An antibody Fv against bacterial PurS

The target, the phosphoribosylformylglycinamidine synthase subunit PurS, presents helix and strand surfaces rich in acidic side chains, mixed with a few basic and hydrophobic ones. A binder must cover the greasy spots while offering partners to charged groups that otherwise prefer water. All structures and binding effects described here are computed, not measured.

Target sequence: MKVRVHVQRRPGIADPEGSTTAQALRSLGFDGVQEVSIGRAIDVEVATDDAGSALDQVEAMCKQLLTNPVLEDFDLEVLA

Starting design: VH: EVQLVESGGGLVQPGGSLRLSCAASGYTSSSFYMNWVRQAPGKGLEWMGWIYAYDDDTIYADSVKGRFTFSLDTSKSTAYLQMNSLRAEDTAVYYCARSYGRGAMHYWGQGTLVTVSS VL: DIQMTQSPSSLSASVGDRVTITCKASQNIYNRLAWYQQKPGKAPKALIYSASILQSGVPYRFSGSGSGTDFTLTISSLQPEDFATYYCQQYSSSPYTFGQGTKVEIK

This is the structural model for those sequences.
Amino acid sequence: MKVRVHVQRRPGIADPEGSTTAQALRSLGFDGVQEVSIGRAIDVEVATDDAGSALDQVEAMCKQLLTNPVLEDFDLEVLA
Amino acid sequence: EVQLVESGGGLVQPGGSLRLSCAASGYTSSSFYMNWVRQAPGKGLEWMGWIYAYDDDTIYADSVKGRFTFSLDTSKSTAYLQMNSLRAEDTAVYYCARSYGRGAMHYWGQGTLVTVSS
Amino acid sequence: DIQMTQSPSSLSASVGDRVTITCKASQNIYNRLAWYQQKPGKAPKALIYSASILQSGVPYRFSGSGSGTDFTLTISSLQPEDFATYYCQQYSSSPYTFGQGTKVEIK
Repeated sequence: MKVRVHVQRRPGIADPEGSTTAQALRSLGFDGVQEVSIGRAIDVEVATDDAGSALDQVEAMCKQLLTNPVLEDFDLEVLA
Repeated sequence: EVQLVESGGGLVQPGGSLRLSCAASGYTSSSFYMNWVRQAPGKGLEWMGWIYAYDDDTIYADSVKGRFTFSLDTSKSTAYLQMNSLRAEDTAVYYCARSYGRGAMHYWGQGTLVTVSS
Repeated sequence: DIQMTQSPSSLSASVGDRVTITCKASQNIYNRLAWYQQKPGKAPKALIYSASILQSGVPYRFSGSGSGTDFTLTISSLQPEDFATYYCQQYSSSPYTFGQGTKVEIK
């Protein structure tokens, strides 16, 4: 079973890559750009057919390794 | 499959106390957020706070802070809501709802009714 | 506290209609927006989270869009089973807050 981890900065935490990207887009003439937010997706395949078990294991992986709990939030998606 | 079942609702007099349970079934870890949400009859939804299973860290909404206490028994995969000093305005259906990380509430229990009346 | 305002408060529509519900936040909530469906006498059910990600098992006729302060839930072709009240909810900052709800009635 495949689970996608959506990782993004916690609300209010600086996103320098996003800010720099937004400024570059405005410089290219995309004047309506208000905000750019940059995160990552991590797809994890887990050897189970139970969605609850897959989500629990991946949550533990996020806590222990895949995300930085000081700077980042995550949410999980079970992929079809 | 993740399933949540609330229990312990009933009729209680103002000033009384009641403890609600939220039993998780399916395969669950000891590392989850449990939210509590209530809905007064004919009204919208009110978030009451969460407890984090990893370290028992809690957040309470101001409306319940000091009167309500969240707790967990991770060996039974059960969350508890201790309600004290109950008031008529606490009459509601009480839901537990599970989040992954500081995310959305993906799974909800069926709710349990608490009625605070003389 | 972040206030969430839904529009409309209620609507009536025919089977097959495209239905749009909007939700406005009083401040930037980024993409931390979920949509829930609640049928009479039942618990809420998650439909959409992170503004646009569909909960597993939810029909594709449901979709979400928006970021920042303005968000939309769309039902592309309303079905009889879509009679319910819909709530938006922000989880950007504590306390988490819900919109007042939108009741959808089938003509």

Binder residues carry H: for the heavy chain or L: for the light chain, and unprefixed residues belong to the target. Numbering is sequential along each chain. The starting design is the first lead, and each variant is built from, and compared with, the current lead.

1. L:I53S changes a CDR-L2 isoleucine that rests against target H6 and E77. The variant is expected to be a weaker binder and is set aside. It has no reliable modelled pose, but serine is probably too small to cover those strand residues.

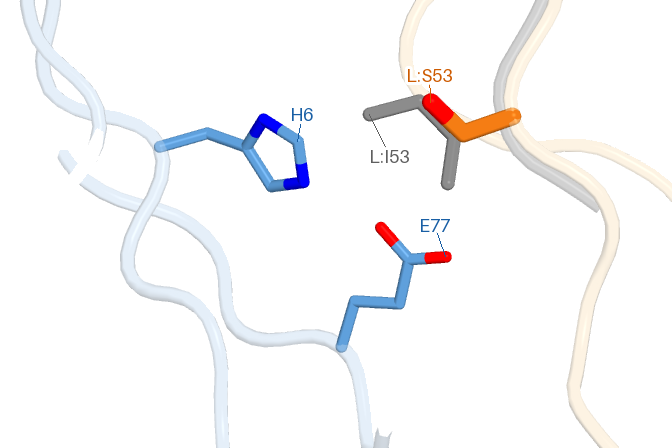
L:I53S near target H6 and E77, with the old side chain gray, the new one orange and target residues blue. Dashes in these pictures mark polar contacts in a single prediction; the text goes by what most predictions agree on, which may be fewer bonds.

2. Three swaps come together: H:Y52Q, L:R32L and L:I53L. H:Y52 lies against K63, and L:I53 against H6 and E77. L:R32, in CDR-L1, hydrogen-bonds to Q8 and the R9 backbone, leans on P11 and forms a salt bridge with D73. A much weaker binder is expected, so the lead stays. The pose is uncertain and no swap is isolated, though leucine can replace none of the arginine's polar bonds.

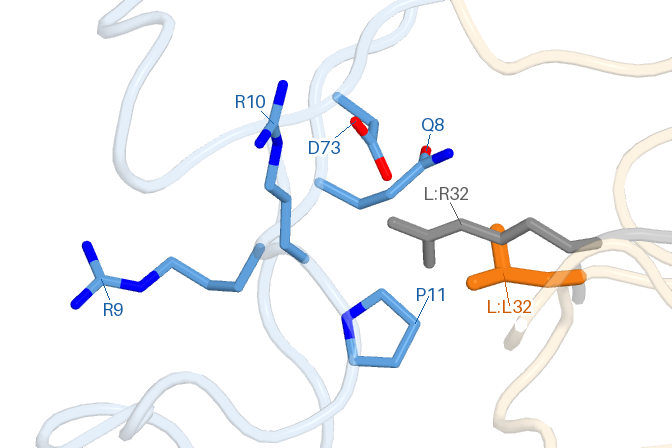
L:R32L beside target Q8, R9, R10, P11 and D73.

3. L:N31R replaces a CDR-L1 asparagine hydrogen-bonded to Q8, while L:I53K puts lysine at the contact with H6 and E77. This pair is expected to make a weaker binder and is dropped. No dependable pose emerges, but extra positive charge alone does not seem enough for this acidic target.

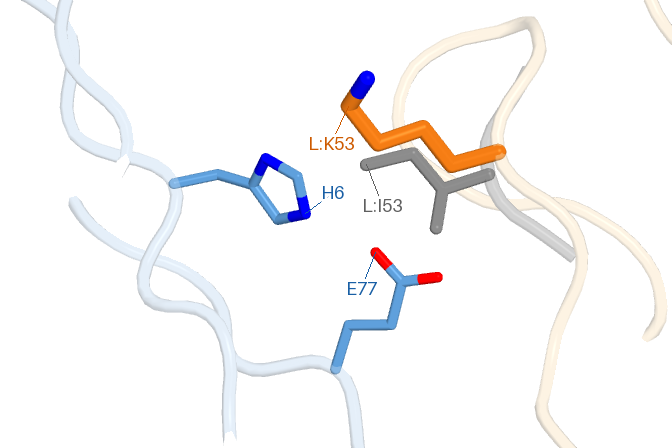
L:I53K with target H6 and E77.

4. H:Y100H and H:G101V alter neighbours in CDR-H3. The tyrosine sits against L55, E59 and L76, and the glycine backbone hydrogen-bonds to E59. The result is expected to be a far weaker binder and is discarded. Its placement is unclear; histidine may suit the leucines poorly, or valine may distort the loop.

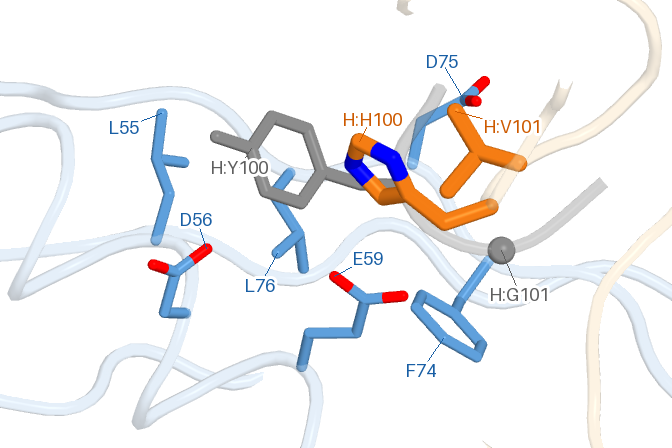
H:Y100H and H:G101V among target L55, D56, E59, D75 and L76.

5. H:G103T adds a side chain where CDR-H3 only grazes F74 and D75. A weaker binder is expected, and glycine stays. With no trustworthy pose to inspect, one guess is that the branched threonine fits this part of the loop badly.

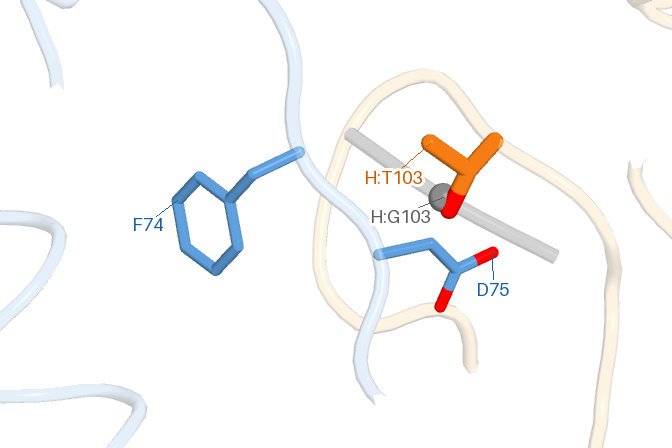
H:G103T next to target F74 and D75.

6. H:F32P replaces a CDR-H1 phenylalanine that just brushes E59. The variant is expected to be a stronger binder and becomes the current lead. Proline is equally marginal to the interface, but H:Y33 gains a hydrogen bond to K63, while H:Y54 stops resting on K63 and H:R102 on R10. The benefit is probably indirect, through a reshaped or stiffer loop.

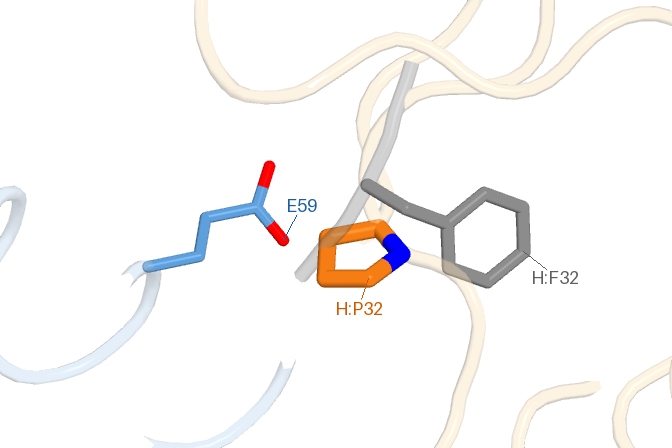
H:F32P near target E59.

7. This variant combines H:Y27D and H:S30D in CDR-H1 with H:R98I in CDR-H3. H:Y27 covers G52, H:S30 has no lasting contact, and H:R98 forms salt bridges with D56 and E59. It is expected to be a much weaker binder and is rejected. The pose is unresolved, but removing a positive charge and adding negative ones beside an acidic helix plausibly turns attraction into repulsion.

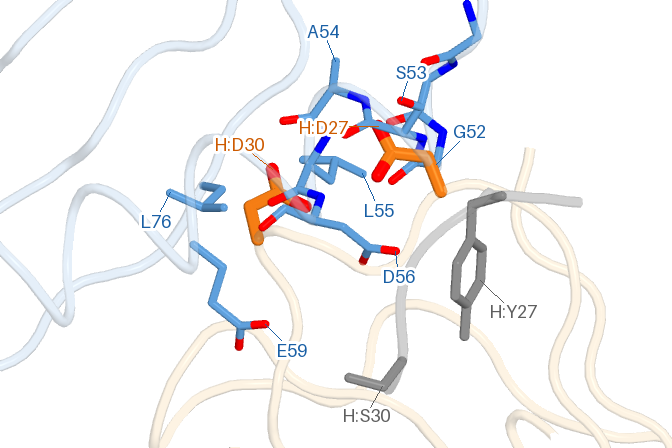
H:Y27D and H:S30D, laid onto the earlier design's pose, near target D50, G52, S53, D56 and E59.

8. H:Y107L exchanges the tyrosine at the end of CDR-H3, which leans on L55. This single swap is expected to give a far weaker binder, so tyrosine remains. No convincing pose is found. Since leucine is also hydrophobic, the ring's shape or its support of the loop may be what matters.

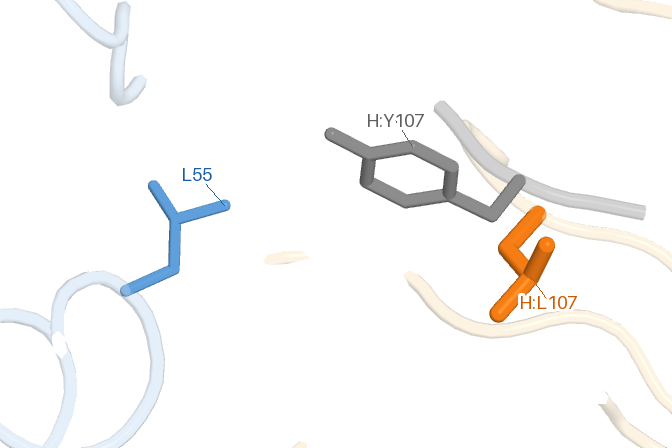
H:Y107L beside target L55.

9. H:G26R, H:A104L and L:N28L touch three loops. H:G26 in CDR-H1 makes no persistent contact, the H:A104 backbone in CDR-H3 hydrogen-bonds to D75, and L:N28 in CDR-L1 now only skims E35. Together they are expected to yield a much weaker binder, and none is kept. Leucine could crowd D75, but without a settled pose the cause stays open.

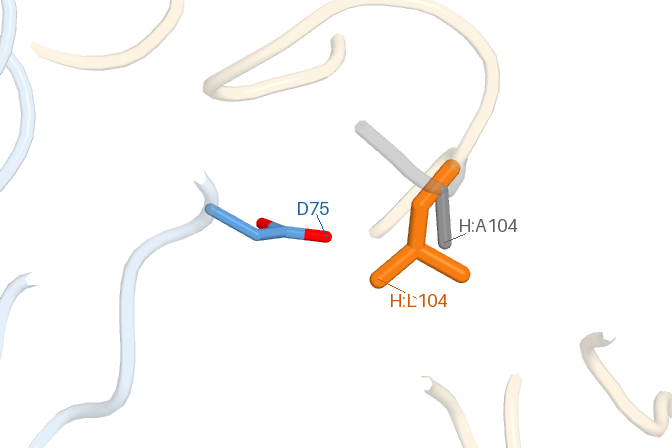
H:A104L, laid onto the earlier design's pose, next to target D75.

10. H:Y52D changes the CDR-H2 residue against K63, H:Y100F removes the hydroxyl from the ring on L55, E59 and L76, and H:H106R replaces a CDR-H3 histidine hydrogen-bonded to D75. The variant is expected to be a stronger binder, and all three swaps carry forward. H:D52 forms a salt bridge with K63, H:F100 keeps the ring's contacts, and H:R106 bonds to the L76 backbone. D75 gains a hydrogen bond from L:S50 while losing H:A104 and L:Y49, and H:Y54 returns to K63. Charge pairing probably helps, but the credit cannot be divided.

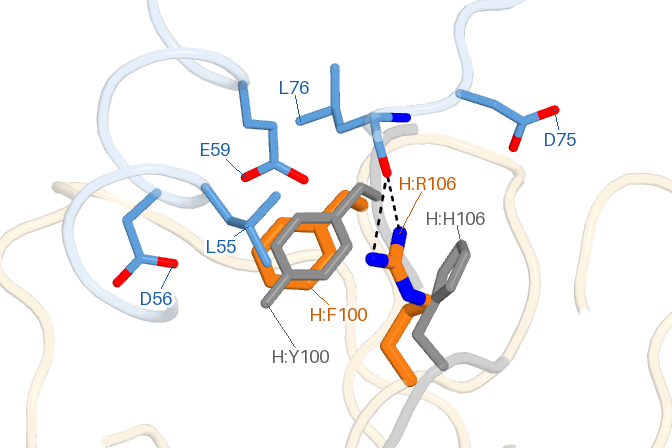
H:Y100F and H:H106R with target L55, D56, E59, D75 and L76.

11. H:S99N enlarges a CDR-H3 serine in glancing contact with E59. A weaker binder is expected, leaving the lead unchanged. The asparagine hydrogen-bonds to D75, and other bonds form to D56 and the L76 backbone. However, the salt bridges from H:D52 to K63 and from H:R98 to D56 disappear, which likely costs more than the new bonds repay.

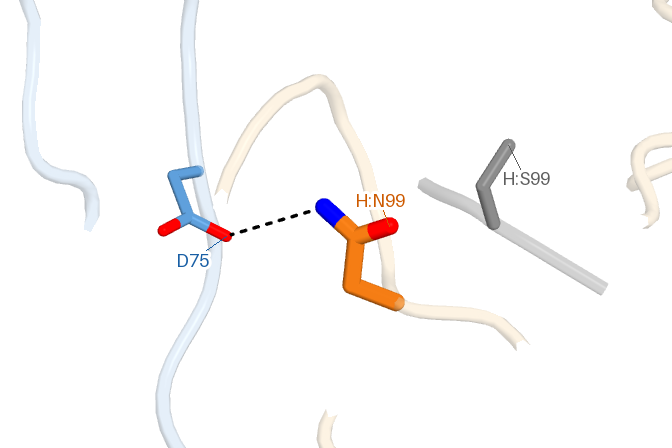
H:S99N near target D75.

12. L:Y49F removes the hydroxyl from a framework tyrosine that hydrogen-bonds to the L76 backbone. The variant is expected to be a stronger binder and takes over as the current lead. The phenylalanine lies against D75, L76 and E77. Closer packing along the strand seems to outweigh the lost bond, perhaps because H:R106 also serves the L76 backbone.

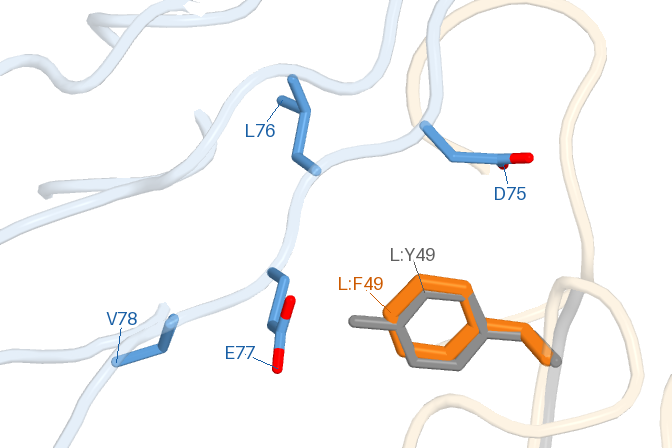
L:Y49F alongside target D75, L76, E77 and V78.

13. H:S31N changes a CDR-H1 serine with no stable contact, and H:G103S changes the glycine grazing D75. The pair is expected to produce a stronger binder, and both are kept. The H:N31 backbone hydrogen-bonds to K63, and H:S103 bonds to D75. H:Y54 reaches Q64 and H:R102 pairs with D73, although H:D55 loses a salt bridge to K63. Unbranched serine may fit where threonine did not, but the lead has changed since then and neither swap is tested alone.

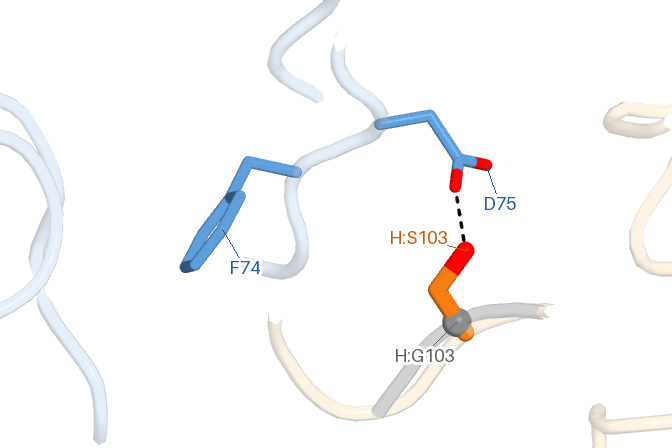
H:G103S beside target F74 and D75.

14. H:N31Y puts a ring on the residue whose backbone bonds to K63. The variant is expected to be a comparable binder, and the current lead is retained. Tyrosine settles against A60 in place of the K63 bond, and H:S29 gains a hydrogen bond to D56. The gains and loss appear to cancel.

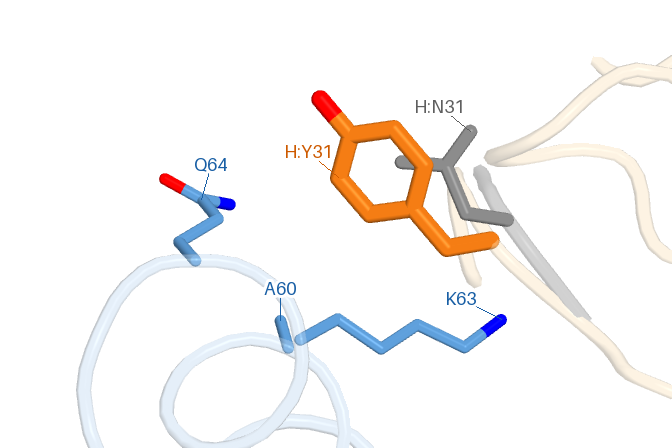
H:N31Y near target A60, K63 and Q64.

15. H:F100N replaces the ring lying on L55, D56, E59 and L76, while L:Y30M replaces a CDR-L1 tyrosine resting on P11. This variant is expected to be a weaker binder and is not adopted. Methionine keeps the P11 contact. Asparagine still touches L55 and hydrogen-bonds to D56 and E59, but leaves L76, and the heavy chain's N-terminus lets go of D50 and G52. L:R32 gains a salt bridge to D75, yet the added polar bonds apparently do not repay the lost packing.

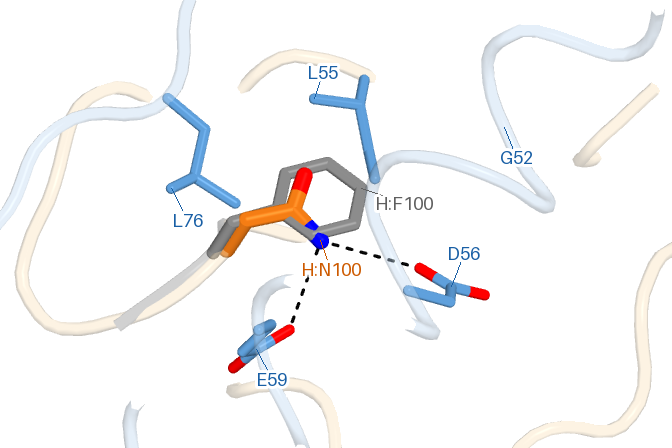
H:F100N, from the two-swap variant, with target G52, L55, D56, E59 and L76.

16. H:F100N now appears alone, replacing the same ring on L55, D56, E59 and L76. A far weaker binder is expected, and phenylalanine stays. Asparagine holds only E59; H:R106 moves against L55, and H:V2 loses G52. This isolates the cost of the swap and suggests that the leucines need a large nonpolar partner. L:Y30M may have softened the loss in variant 15, though the contacts do not clearly show how.

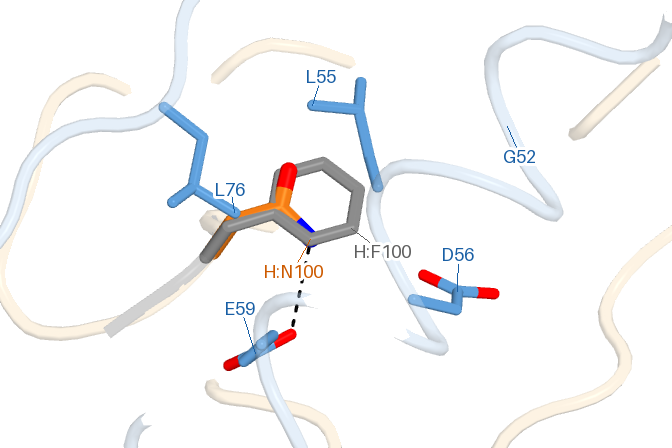
H:F100N, as a single swap, with target G52, L55, D56, E59 and L76.

The best design is variant 13, which carries H:S31N, H:F32P, H:Y52D, H:Y100F, H:G103S, H:H106R and L:Y49F. It is expected to be a far stronger binder than the start, and its interface is modelled with confidence.

Final design: VH: EVQLVESGGGLVQPGGSLRLSCAASGYTSSNPYMNWVRQAPGKGLEWMGWIDAYDDDTIYADSVKGRFTFSLDTSKSTAYLQMNSLRAEDTAVYYCARSFGRSAMRYWGQGTLVTVSS VL: DIQMTQSPSSLSASVGDRVTITCKASQNIYNRLAWYQQKPGKAPKALIFSASILQSGVPYRFSGSGSGTDFTLTISSLQPEDFATYYCQQYSSSPYTFGQGTKVEIK

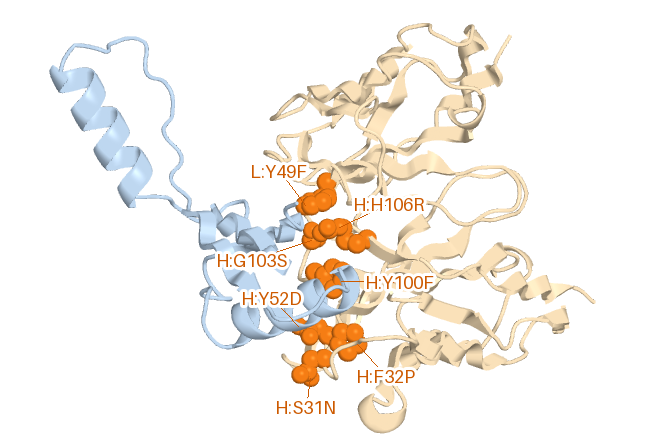
The final complex, with the target pale blue, the binder pale orange and side chains that differ from the start as orange spheres.

The predictions favor a binder with an aromatic core and well-placed charges around it. The core is H:F100 over L55 and L76, with L:F49 along D75 to E77, and neither ring needs a hydroxyl. Tyrosine is preferred to leucine at H:107, and isoleucine to serine at L:53.

Around this core, the favored design sets H:R98 against D56 and E59, H:R102 and L:R32 against D73, and H:D52 against K63, while H:R106 bonds to the L76 backbone. Small residues suit H:99, H:101 and H:103, the last as a serine bonded to D75. Several of these preferences rest on combined swaps and are less certain. Proline at H:32 appears to help indirectly, and H:31 accepts asparagine or tyrosine.

The predictions disfavor a small polar residue at H:100, branched or bulky additions in the middle of CDR-H3, and probably negative charge facing D56 and E59. They also warn against gaining a hydrogen bond at the expense of established salt bridges or of cover for the target's leucines.